# Design review: a minibinder for a Nannocystis serine protease

The target was a serine protease from Nannocystis, possibly a single domain of it.

Target sequence: MFSADELRRFFRYRYDDAVTESLPGPTSSLAHVVEIACAVLEKHDLVDGTFFAALREERPRRGGEIDAVEALWAAPQETVKPFAWSSPEQLAKIQLEALPTYRDHTVSARFLVRGAEAAKSVAKVLVHRHFGAKPRYRSDESPEHSTGTGWLIAPNLCITNHHVIAARHGEPDVTPEDFDRQARSTTLQFDYLAPDAKFESVPVIESVAADAELDFALLRLPAVARPPLRLRKQLLERTRETPLQECVNVLQHPGGAPMRIGLRNNFVVHGDGNWLSYLTDTREGASGSPVCDDDWGVVALHRGCRELKGQAIKLDSVLVRTENYGVQLLAVLEWLRRHAPALHQEIEAAQAALPR

Starting binder: SREKDALKLMDLIYEAVDDKEVKKVMKKEKRKLMKNKKKGKTFSTEGFLILFGLFLILFGDDYFKNKKAYKELKEYLKKLRKRR

Structure prediction before any mutation:
């Protein structure tokens, strides 16, 4: 029991509520807490150098043991063997998307420069949850937060997902009053690139537009000295048989952690008038992230992950059964043109003012 | 290999611990590993075992009742450390 409390506190003090909320309560055995903690770390993809550093802080005299396990964790994994044909009947049940057997994975070195510039205008979104028009607090009296990612679409406008601001996790839908209160209680953290990085906190003034079906929210800010991200204002349409050439990169704050970039295995696999699907790695808390091309022009707003129904994508030696998806930015802009034309014009003006 | 070392770590912990619930979880995860069920992410079944073992070592001192087996576990951890 005491050791289980220590493990729960380890997560509570170092990770956001979105990560810690699924941990078992105080009467659960250590074995159960550990089992769920491992699942939480998997769900949020949080086993990295930051995680091991946090363990060393928590157990300063166990560094040798932590080093041993980190070395084992970093050891080369067994390569997944190519899919072996078992029988014609089994092959008929697998419907694989055709992927190129070769793809040039290199990009211009300007990618690094432009990516660093883009990262300055992407923020961790920290939402103080409200229920029944009242702010919610944890048992230690700290604010109960939910997290996501947001980015500057104009000098004093941030965009994220509607569901990030709604901040409901299997709970009844947010009321309009609680949504507004949560927006007004949201903080953006820019420059949160590492656990010890100094970041700039910017308060959200209000939500000025939102749509639950397209899953976006526009947040008014005081003006910040950061350029908005450049938008790629062309609809990205493709069928699943189109050769894989287009890739997308995702700047994200997974689990409310320091910023990470999803830029491997990053194919766009489908796109229609409203939605884009891609294989780029994301983690929980990536909601609201900018989905960018290799010039760091934003093409979509990351929404989530979904199961591929009856389809698996073979990527090298791995069968991929899920895809990430986001709302195409052009669909959001068209919505704004119809329902909030002043905001649409503000965004268009900001984009026209960006250097070429 | 990482899988072989993860299984060795699991066996050493299993022998060192006398808690029924821990042993039930470890048997379950070993069974999953033997079925070779993987997701397309960086986290794998042997990764779960490695992490589960780490948390027990750091937070579950009271579970390690078999002191002889615990010493063997500690020696194995020193061996793994040298690979760093």
């Amino acid at each position: 029991m005491f050791s289980a409390d220590e493990l729960r506190r380890f997560f509570r003090y170092r990770y956001d509520d979105a990560v810690t909320e699924s941990l078992p309560g105080p009467t659960s055995s250590l074995a159960h807490v550990v089992e769920i903690a491992c699942a939480v770390l998997e769900k949020h993809d949080l086993v990295d150098g930051t995680f091991f550093a946090a363990l060393r802080e928590e157990r300063p005299r166990r560094g040798g043991e932590i080093d041993a396990v980190e070395a084992l964790w970093a050891a080369p994994q067994e390569t997944v063997k190519p899919f072996a044909w078992s029988s014609p009947e089994q092959l008929a049940k697998i419907q694989l998307e055709a992927l190129p057997t070769y793809r040039d994975h290199t990009v211009s070195a300007r990618f690094l420069v432009r990516g660093a510039e883009a990262a300055k205008s992407v923020a961790k979104v920290l939402v103080h949850r409200h229920f029944g028009a009242k702010p919610r607090y944890r048992s230690d009296e700290s604010p109960e937060h939910s997290t996501g990612t947001g980015w500057l679409i104009a000098p004093n406008l941030c965009i994220t997902n509607h569901h990030v601001i709604a901040a409901r996790h299997g709970e009844p839908d947010v009321t309009p009053e609680d949504f507004d209160r949560q927006a007004r209680s949201t903080t953006l953290q820019f420059d949160y690139l590492a656990p010890d990085a100094k970041f700039e906190s910017v308060p959200v003034i209000e939500s000025v537009a939102a749509d639950a079906e397209l899953d976006f929210a526009l947040l008014r800010l005081p003006a910040v000295a950061r350029p908005p991200l450049r938008l790629r204002k062309q609809l990205l349409e493709r069928t699943r048989e189109t050769p894989l050439q287009e890739c997308v990169n995702v700047l994200q704050h997974p689990g409310g952690a320091p910023m990470r970039i999803g830029l491997r295995n990053n194919f766009v696999v489908h796109g229609d008038g409203n939605w884009l699907s891609y294989l780029t790695d994301t983690r929980e808390g990536a909601s609201g992230s900018p989905v960018c091309d290799d010039d760091w022009g934003v093409v979509a707003l990351h929404r989530g992950c979904r199961e591929l129904k009856g389809q698996a994508i073979k990527l090298d030696s791995v069968l991929v059964r899920t895809e990430n998806y986001g709302v195409q930015l052009l669909a959001v802009l068209e919505w704004l043109r119809r329902h909030a034309p002043a905001l649409h014009q503000e965004i268009e003006a900001a984009q026209a003012a960006l250097p070429r | 290999s990482r899988e072989k070392d993860a299984l060795k770590l699991m066996d050493l912990i299993y022998e060192a611990v006398d808690d029924k619930e821990v042993k039930k979880v470890m048997k379950k995860e070993k069974r999953k590993l033997m079925k070779n069920k993987k997701k397309g992410k960086t986290f794998s079944t042997e990764g779960f075992l490695i992490l589960f073992g780490l948390f027990l070592i750091l937070f579950g001192d009271d579970y390690f009742k078999n002191k002889k087996a615990y010493k063997e576990l500690k020696e194995y951890l020193k061996k793994l450390r040298k690979r760093r």

Nothing was measured in the laboratory: all structures and effects on binding are computed predictions.

## 1. Positions 2 and 60

Swapping R to I at position 2 and G to V at position 60 was predicted to weaken binding. Binder R2 had rested against target Q77, and binder G60 had grazed target L30. The mutant could not be placed reliably on the target, so its contacts offered no explanation. The starting design remained the current lead.

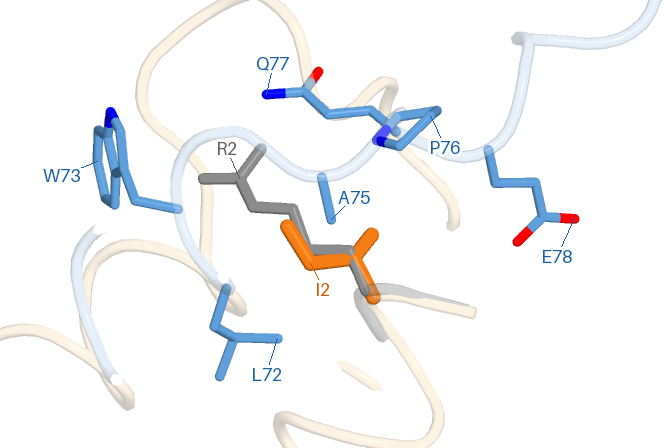
R to I at position 2, overlaid on the earlier pose, with the old side chain gray, the new one orange and target residues including W73 and Q77 blue. Only one of the repeated predictions is pictured each time, with dashes for its possible hydrogen bonds; the discussion ignores those that don't recur across predictions.

## 2. Positions 2 and 21

With R to L at position 2 and E to Q at position 21, predicted affinity fell. Binder E21, in helix 2, had hydrogen-bonded to target S29 and touched A31. Both swaps removed a charge, but without a dependable model of the complex, neither could be singled out.

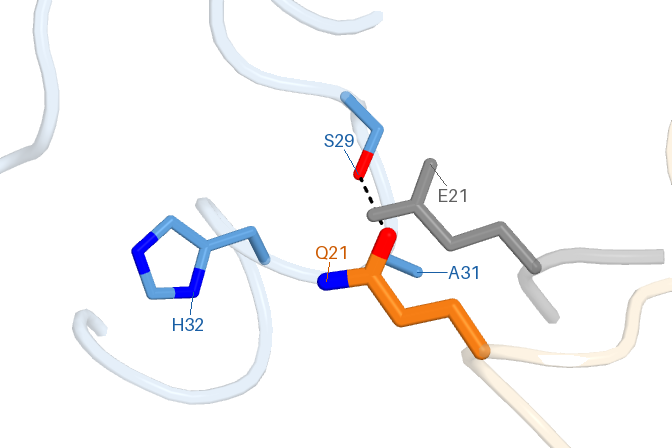
E to Q at position 21, near target S29, A31 and H32.

## 3. Positions 6 and 52

Changing A to T at position 6 and F to Y at position 52 left predicted affinity about level. Binder residue 6 still only brushed target L72. In helix 3, Y52 kept the ring's contacts with target V34 and E35 and added C38, suggesting room for a hydroxyl. Elsewhere, binder Y63 gained a hydrogen bond to the target A31 backbone, while binder R81 lost its salt bridge to target D67. Neither swap was kept.

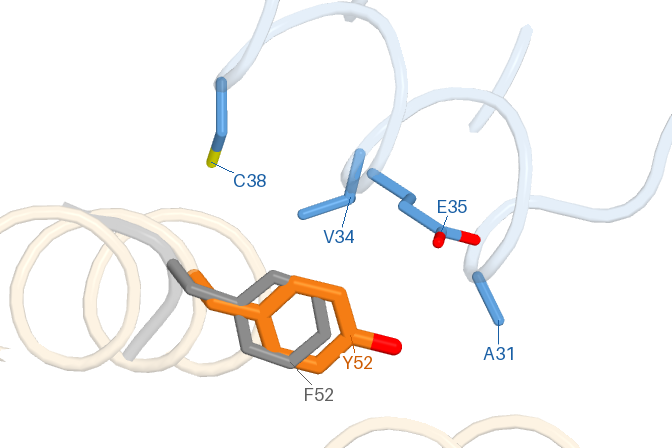
F to Y at position 52, beside target V34, E35 and C38.

## 4. Positions 5 and 21

Together, D to V at position 5 and E to L at position 21 were expected to reduce affinity sharply. Binder D5 had lain against target L72. Leucine cannot make a side-chain hydrogen bond to target S29, which may have mattered, but no trustworthy pose emerged to confirm this.

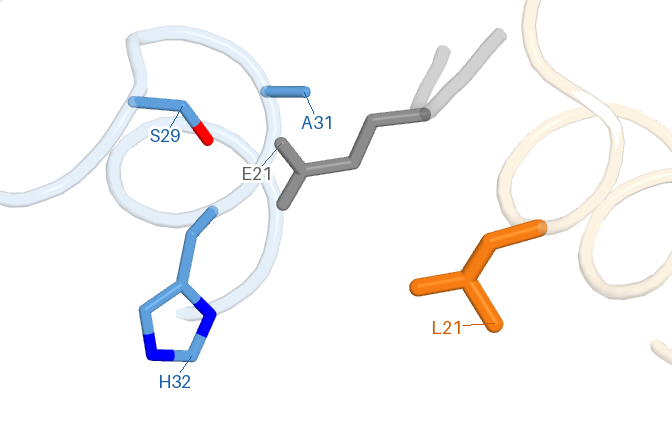
E to L at position 21, overlaid on the earlier pose near target S29, A31 and H32.

## 5. Positions 48 and 51

The modelled interaction got weaker with F to N at position 48 and L to W at position 51. Binder F48 had covered target E35 and C38, whereas N48 hydrogen-bonded to target E42. Binder L51 had sat among target C38, V47 and F51; tryptophan kept V47 but otherwise met target L41, F52, V69 and W73. The new contacts may not have repaid the lost nonpolar packing around C38.

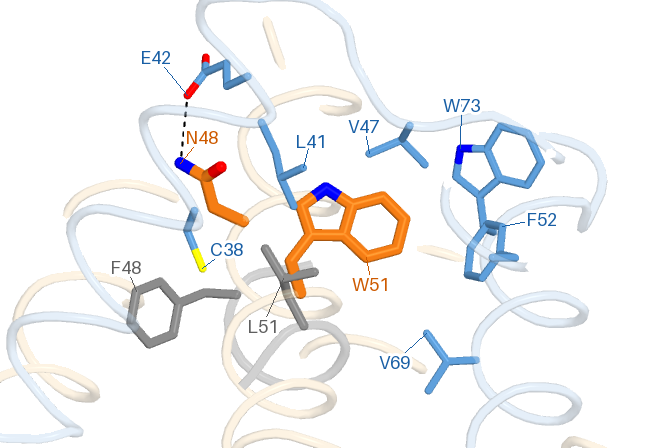
L to W at position 51 and F to N at position 48, among target C38, E42, V47 and W73.

## 6. Positions 56 and 59

Predicted affinity hardly moved after L to I at position 56 and F to N at position 59. Binder F59 had contacted target E6, L7, F10, E58 and R59, with a backbone hydrogen bond to S3. N59 instead leaned on target F2 and bonded to its backbone, while binder I56 skimmed target L30 and V34. These contacts may have offset the loss of the ring. The current lead was unchanged.

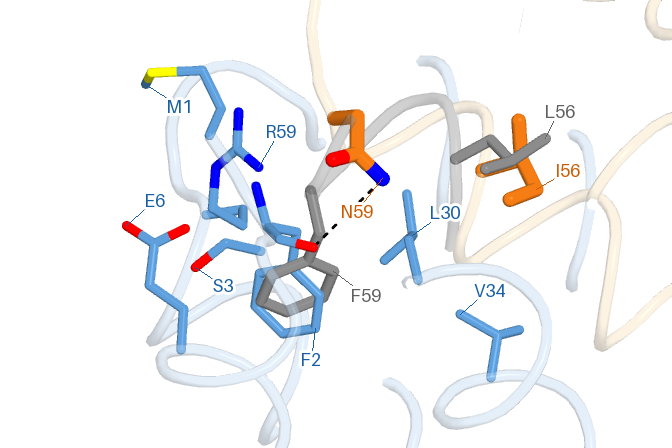
F to N at position 59 and L to I at position 56, near target F2, S3, L30 and V34.

## 7. Positions 51 and 54

A mutant with L to A at position 51 and L to F at position 54 was predicted to weaken binding. Binder L54 had nestled against target F52, L55 and V69. Neither replacement held a steady contact, and the binder shifted. Alanine was probably too short to fill the space left by L51, and phenylalanine may have been the wrong shape for the neighboring site.

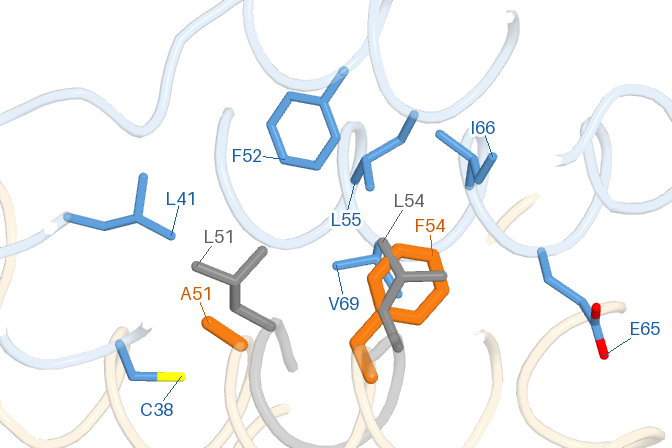
L to F at position 54 and L to A at position 51, with target C38, F52, L55 and V69.

## 8. Positions 22 and 62

With V to I at position 22 and D to E at position 62, predicted affinity rose. Binder I22 touched target A31, as valine had. Binder E62 just reached target S3, where aspartate had made no lasting contact. Each swap added a carbon without changing the chemistry, perhaps improving reach, though the contacts explained little. This mutant became the current lead.

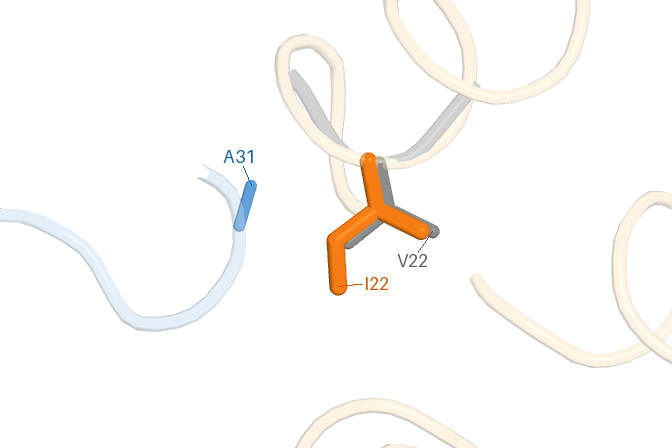
V to I at position 22, beside target A31.

## 9. Positions 9 and 62

Swapping L to K at position 9 and E to D at position 62 made the modelled interaction much weaker. Binder L9 had lightly touched target L72, and the mutant had no reliable placement. Since D62 merely restored a starting residue, the likelier cause was lysine, which put a charge at a nonpolar position in helix 1.

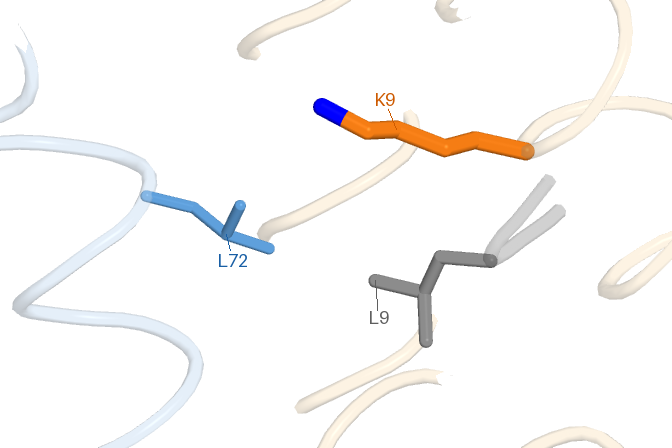
L to K at position 9, near target L72.

## 10. Positions 51 and 56

Predicted affinity decreased with L to S at position 51 and L to W at position 56. In the current lead, L51 contacted target C38, V47 and W73; the small, polar serine met only target F51. Binder W56 spread over target L30, A31 and V34, but the pose moved and binder F59 lost target S3, E6 and F10. Either the gap or the added bulk could have caused that shift.

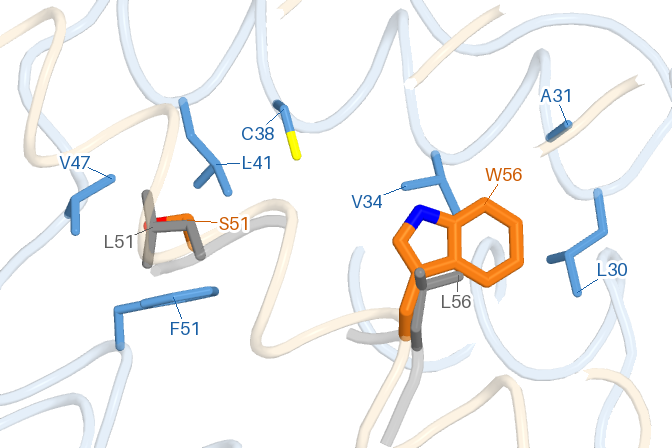
L to S at position 51 and L to W at position 56, among target L30, V34, C38 and F51.

## 11. Positions 28 and 47

The pair K to R at position 28 and G to R at position 47 was predicted to strengthen binding. Binder R28 preserved the salt bridge to target E35. Where glycine had scarcely reached target W73, binder R47 lay against it and formed a salt bridge with target E42. Arginine's long stem and charged tip plausibly suited this aromatic and acidic patch, though that swap was not tested alone. Binder R2 also gained a hydrogen bond to the target A75 backbone. Both swaps were carried forward.

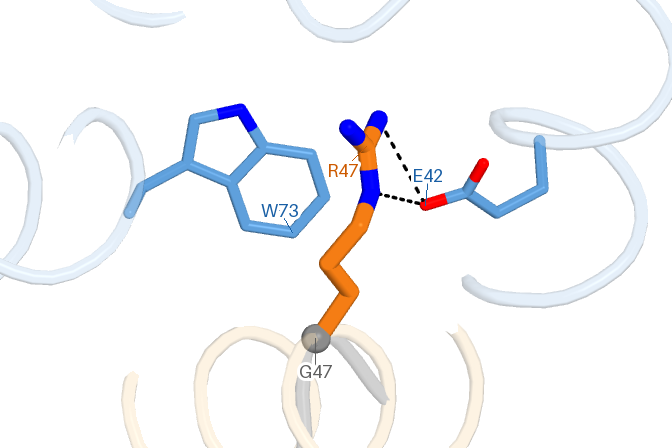
G to R at position 47, beside target E42 and W73.

## 12. Positions 21 and 58

After E to Y at position 21 and L to Y at position 58, predicted affinity fell steeply. Binder L58 had fitted among target L55, R59, R62 and I66. Tyrosine might have crowded that site, and losing binder E21's bond to target S29 might have contributed, but the mutant's pose was too uncertain to tell.

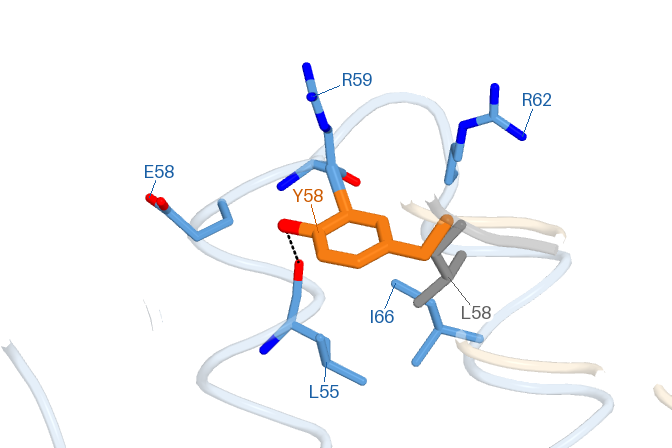
L to Y at position 58, with target L55, R59, R62 and I66.

## 13. Positions 2 and 22

Changing R to Y at position 2 and I to L at position 22 was expected to reduce affinity greatly. Binder Y2 stayed against target L72 and A75 but lacked arginine's hydrogen bonds to the backbone of W73 and A75. Binder L22 still touched target A31, while binder R47 traded its salt bridge to target E42 for a bond to the W73 backbone. The lost polar contacts were a plausible cause.

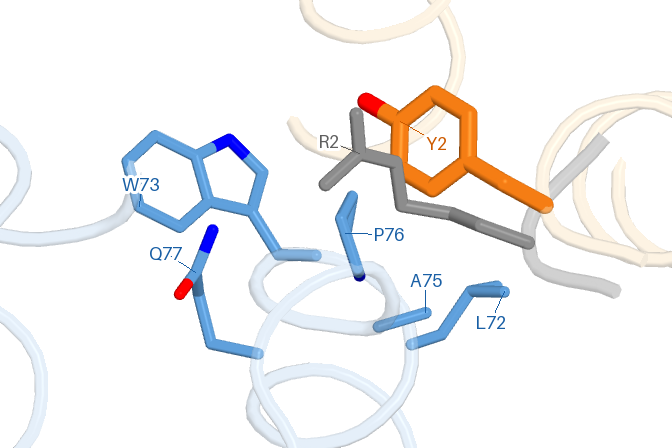
R to Y at position 2, near target L72, W73 and A75.

## 14. Positions 55 and 61

The modelled interaction became far weaker with F to Y at position 55 and D to W at position 61. Binder Y55 retained target L7, F11, V34, C38, L41 and F51 as neighbors, but brought a hydroxyl into their nonpolar pocket. Binder W61 gave up the salt bridge to target R62, and binder K74 lost its bridge to target E65. Burying a polar group and breaking charge pairs could both have been costly.

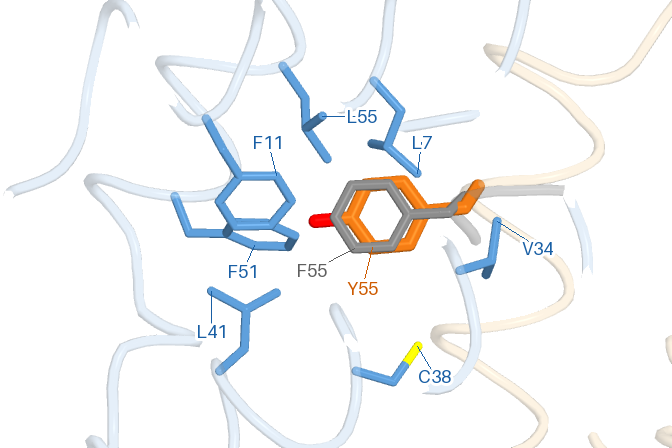
F to Y at position 55, among target L7, F11, V34, L41 and F51.

## 15. Positions 10 and 43

Predicted affinity increased with M to N at position 10 and F to E at position 43. Binder residue 10 made no steady target contact in either form, and E43 touched target Q77 as F43 had in the current lead. The gains appeared in the nearby binder loop, where the G40 backbone hydrogen-bonded to target R321 and binder K41 formed a salt bridge with target E307. The benefit may therefore have been indirect. Both swaps joined the current lead.

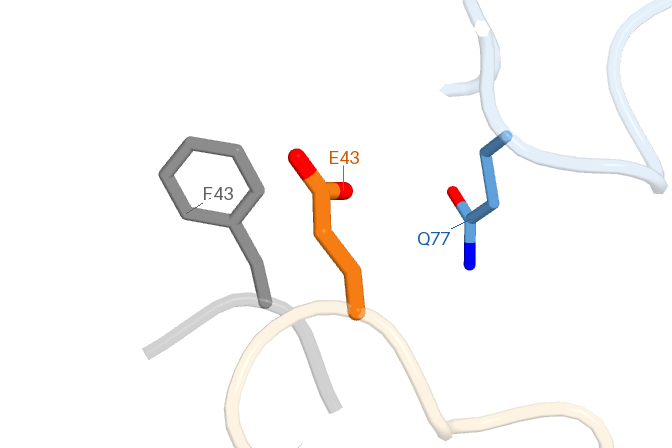
F to E at position 43, beside target Q77.

## 16. Positions 47 and 57

Swapping R to Y at position 47 and I to D at position 57 was predicted to weaken binding. Binder Y47 kept target W73 but lost the salt bridge to E42. Binder D57 gained a bridge to target R62, yet sat near the similarly charged target E65. The loop's links to target R321 and E307 also disappeared. These costs probably outweighed the new charge pair.

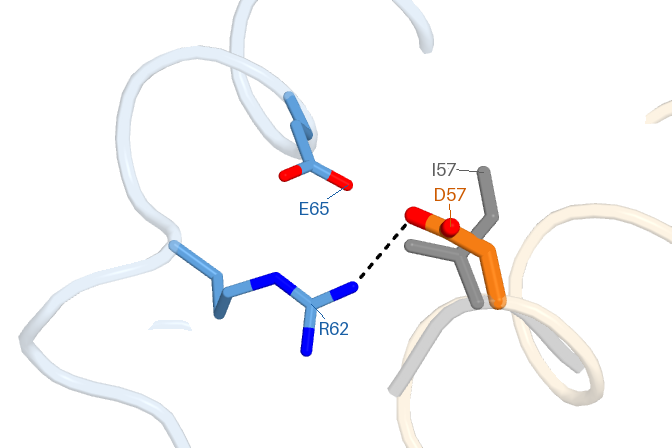
I to D at position 57, near target R62 and E65.

## 17. Positions 28 and 52

With R to H at position 28 and F to K at position 52, predicted affinity decreased. The shorter, mostly neutral histidine lost the salt bridge to target E35, although binder K52 lay along target V34, E35 and C38. The binder's polar links to target E42, E307 and R321 went too, so the cause may have extended beyond the swapped sites. Neither swap was retained.

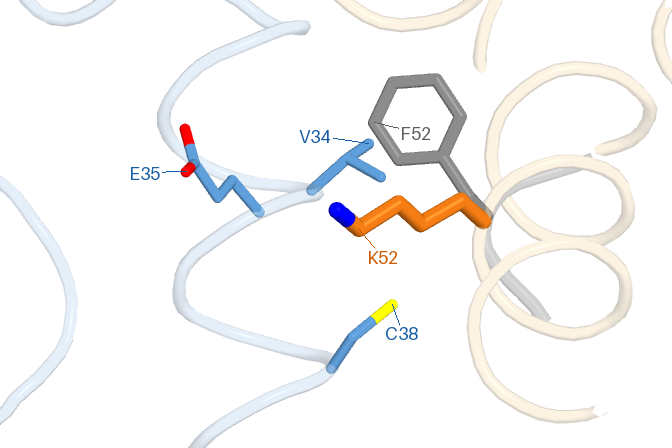
F to K at position 52, with the old binder overlaid on the new pose beside target V34, E35 and C38.

## What this target wants from a binder

The best design was mutant 15, with predicted affinity far above the start. It carried the swaps from mutants 8, 11 and 15, giving N10, I22, R28, E43, R47 and E62.

Final binder: SREKDALKLNDLIYEAVDDKEIKKVMKREKRKLMKNKKKGKTESTERFLILFGLFLILFGDEYFKNKKAYKELKEYLKKLRKRR

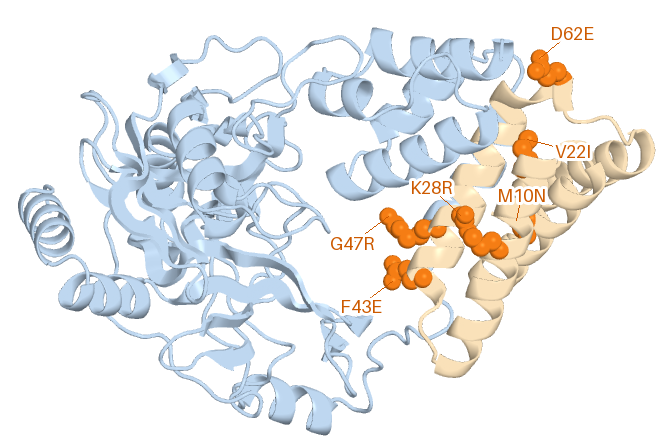
The final complex, with the target pale blue, the binder pale orange and side chains changed from the start shown as orange spheres.

The predictions favored a nonpolar face on binder helix 3, with F48, leucines at 51, 54 and 58, and F55 in the pocket around target L7, F11 and F51. Mutants that shrank, enlarged or added polarity to this core all had lower predicted affinity. Tyrosine at 52 and asparagine at 59 were tolerated.

Around that core, the models favored complementary charges: binder R28, R47 and K41 facing target E35, E42 and E307, and binder D61 and K74 facing target R62 and E65. They also favored hydrogen bonds from binder R2 to the target backbone at W73 and A75, and from binder E21 and E62 to target S29 and S3.

The predictions argued against replacing binder R2 or E21, putting lysine at position 9, breaking the salt bridges to target E35, E42 or R62, or placing an acid beside target E65. Because every mutant paired two swaps, these preferences for individual positions remain inferences.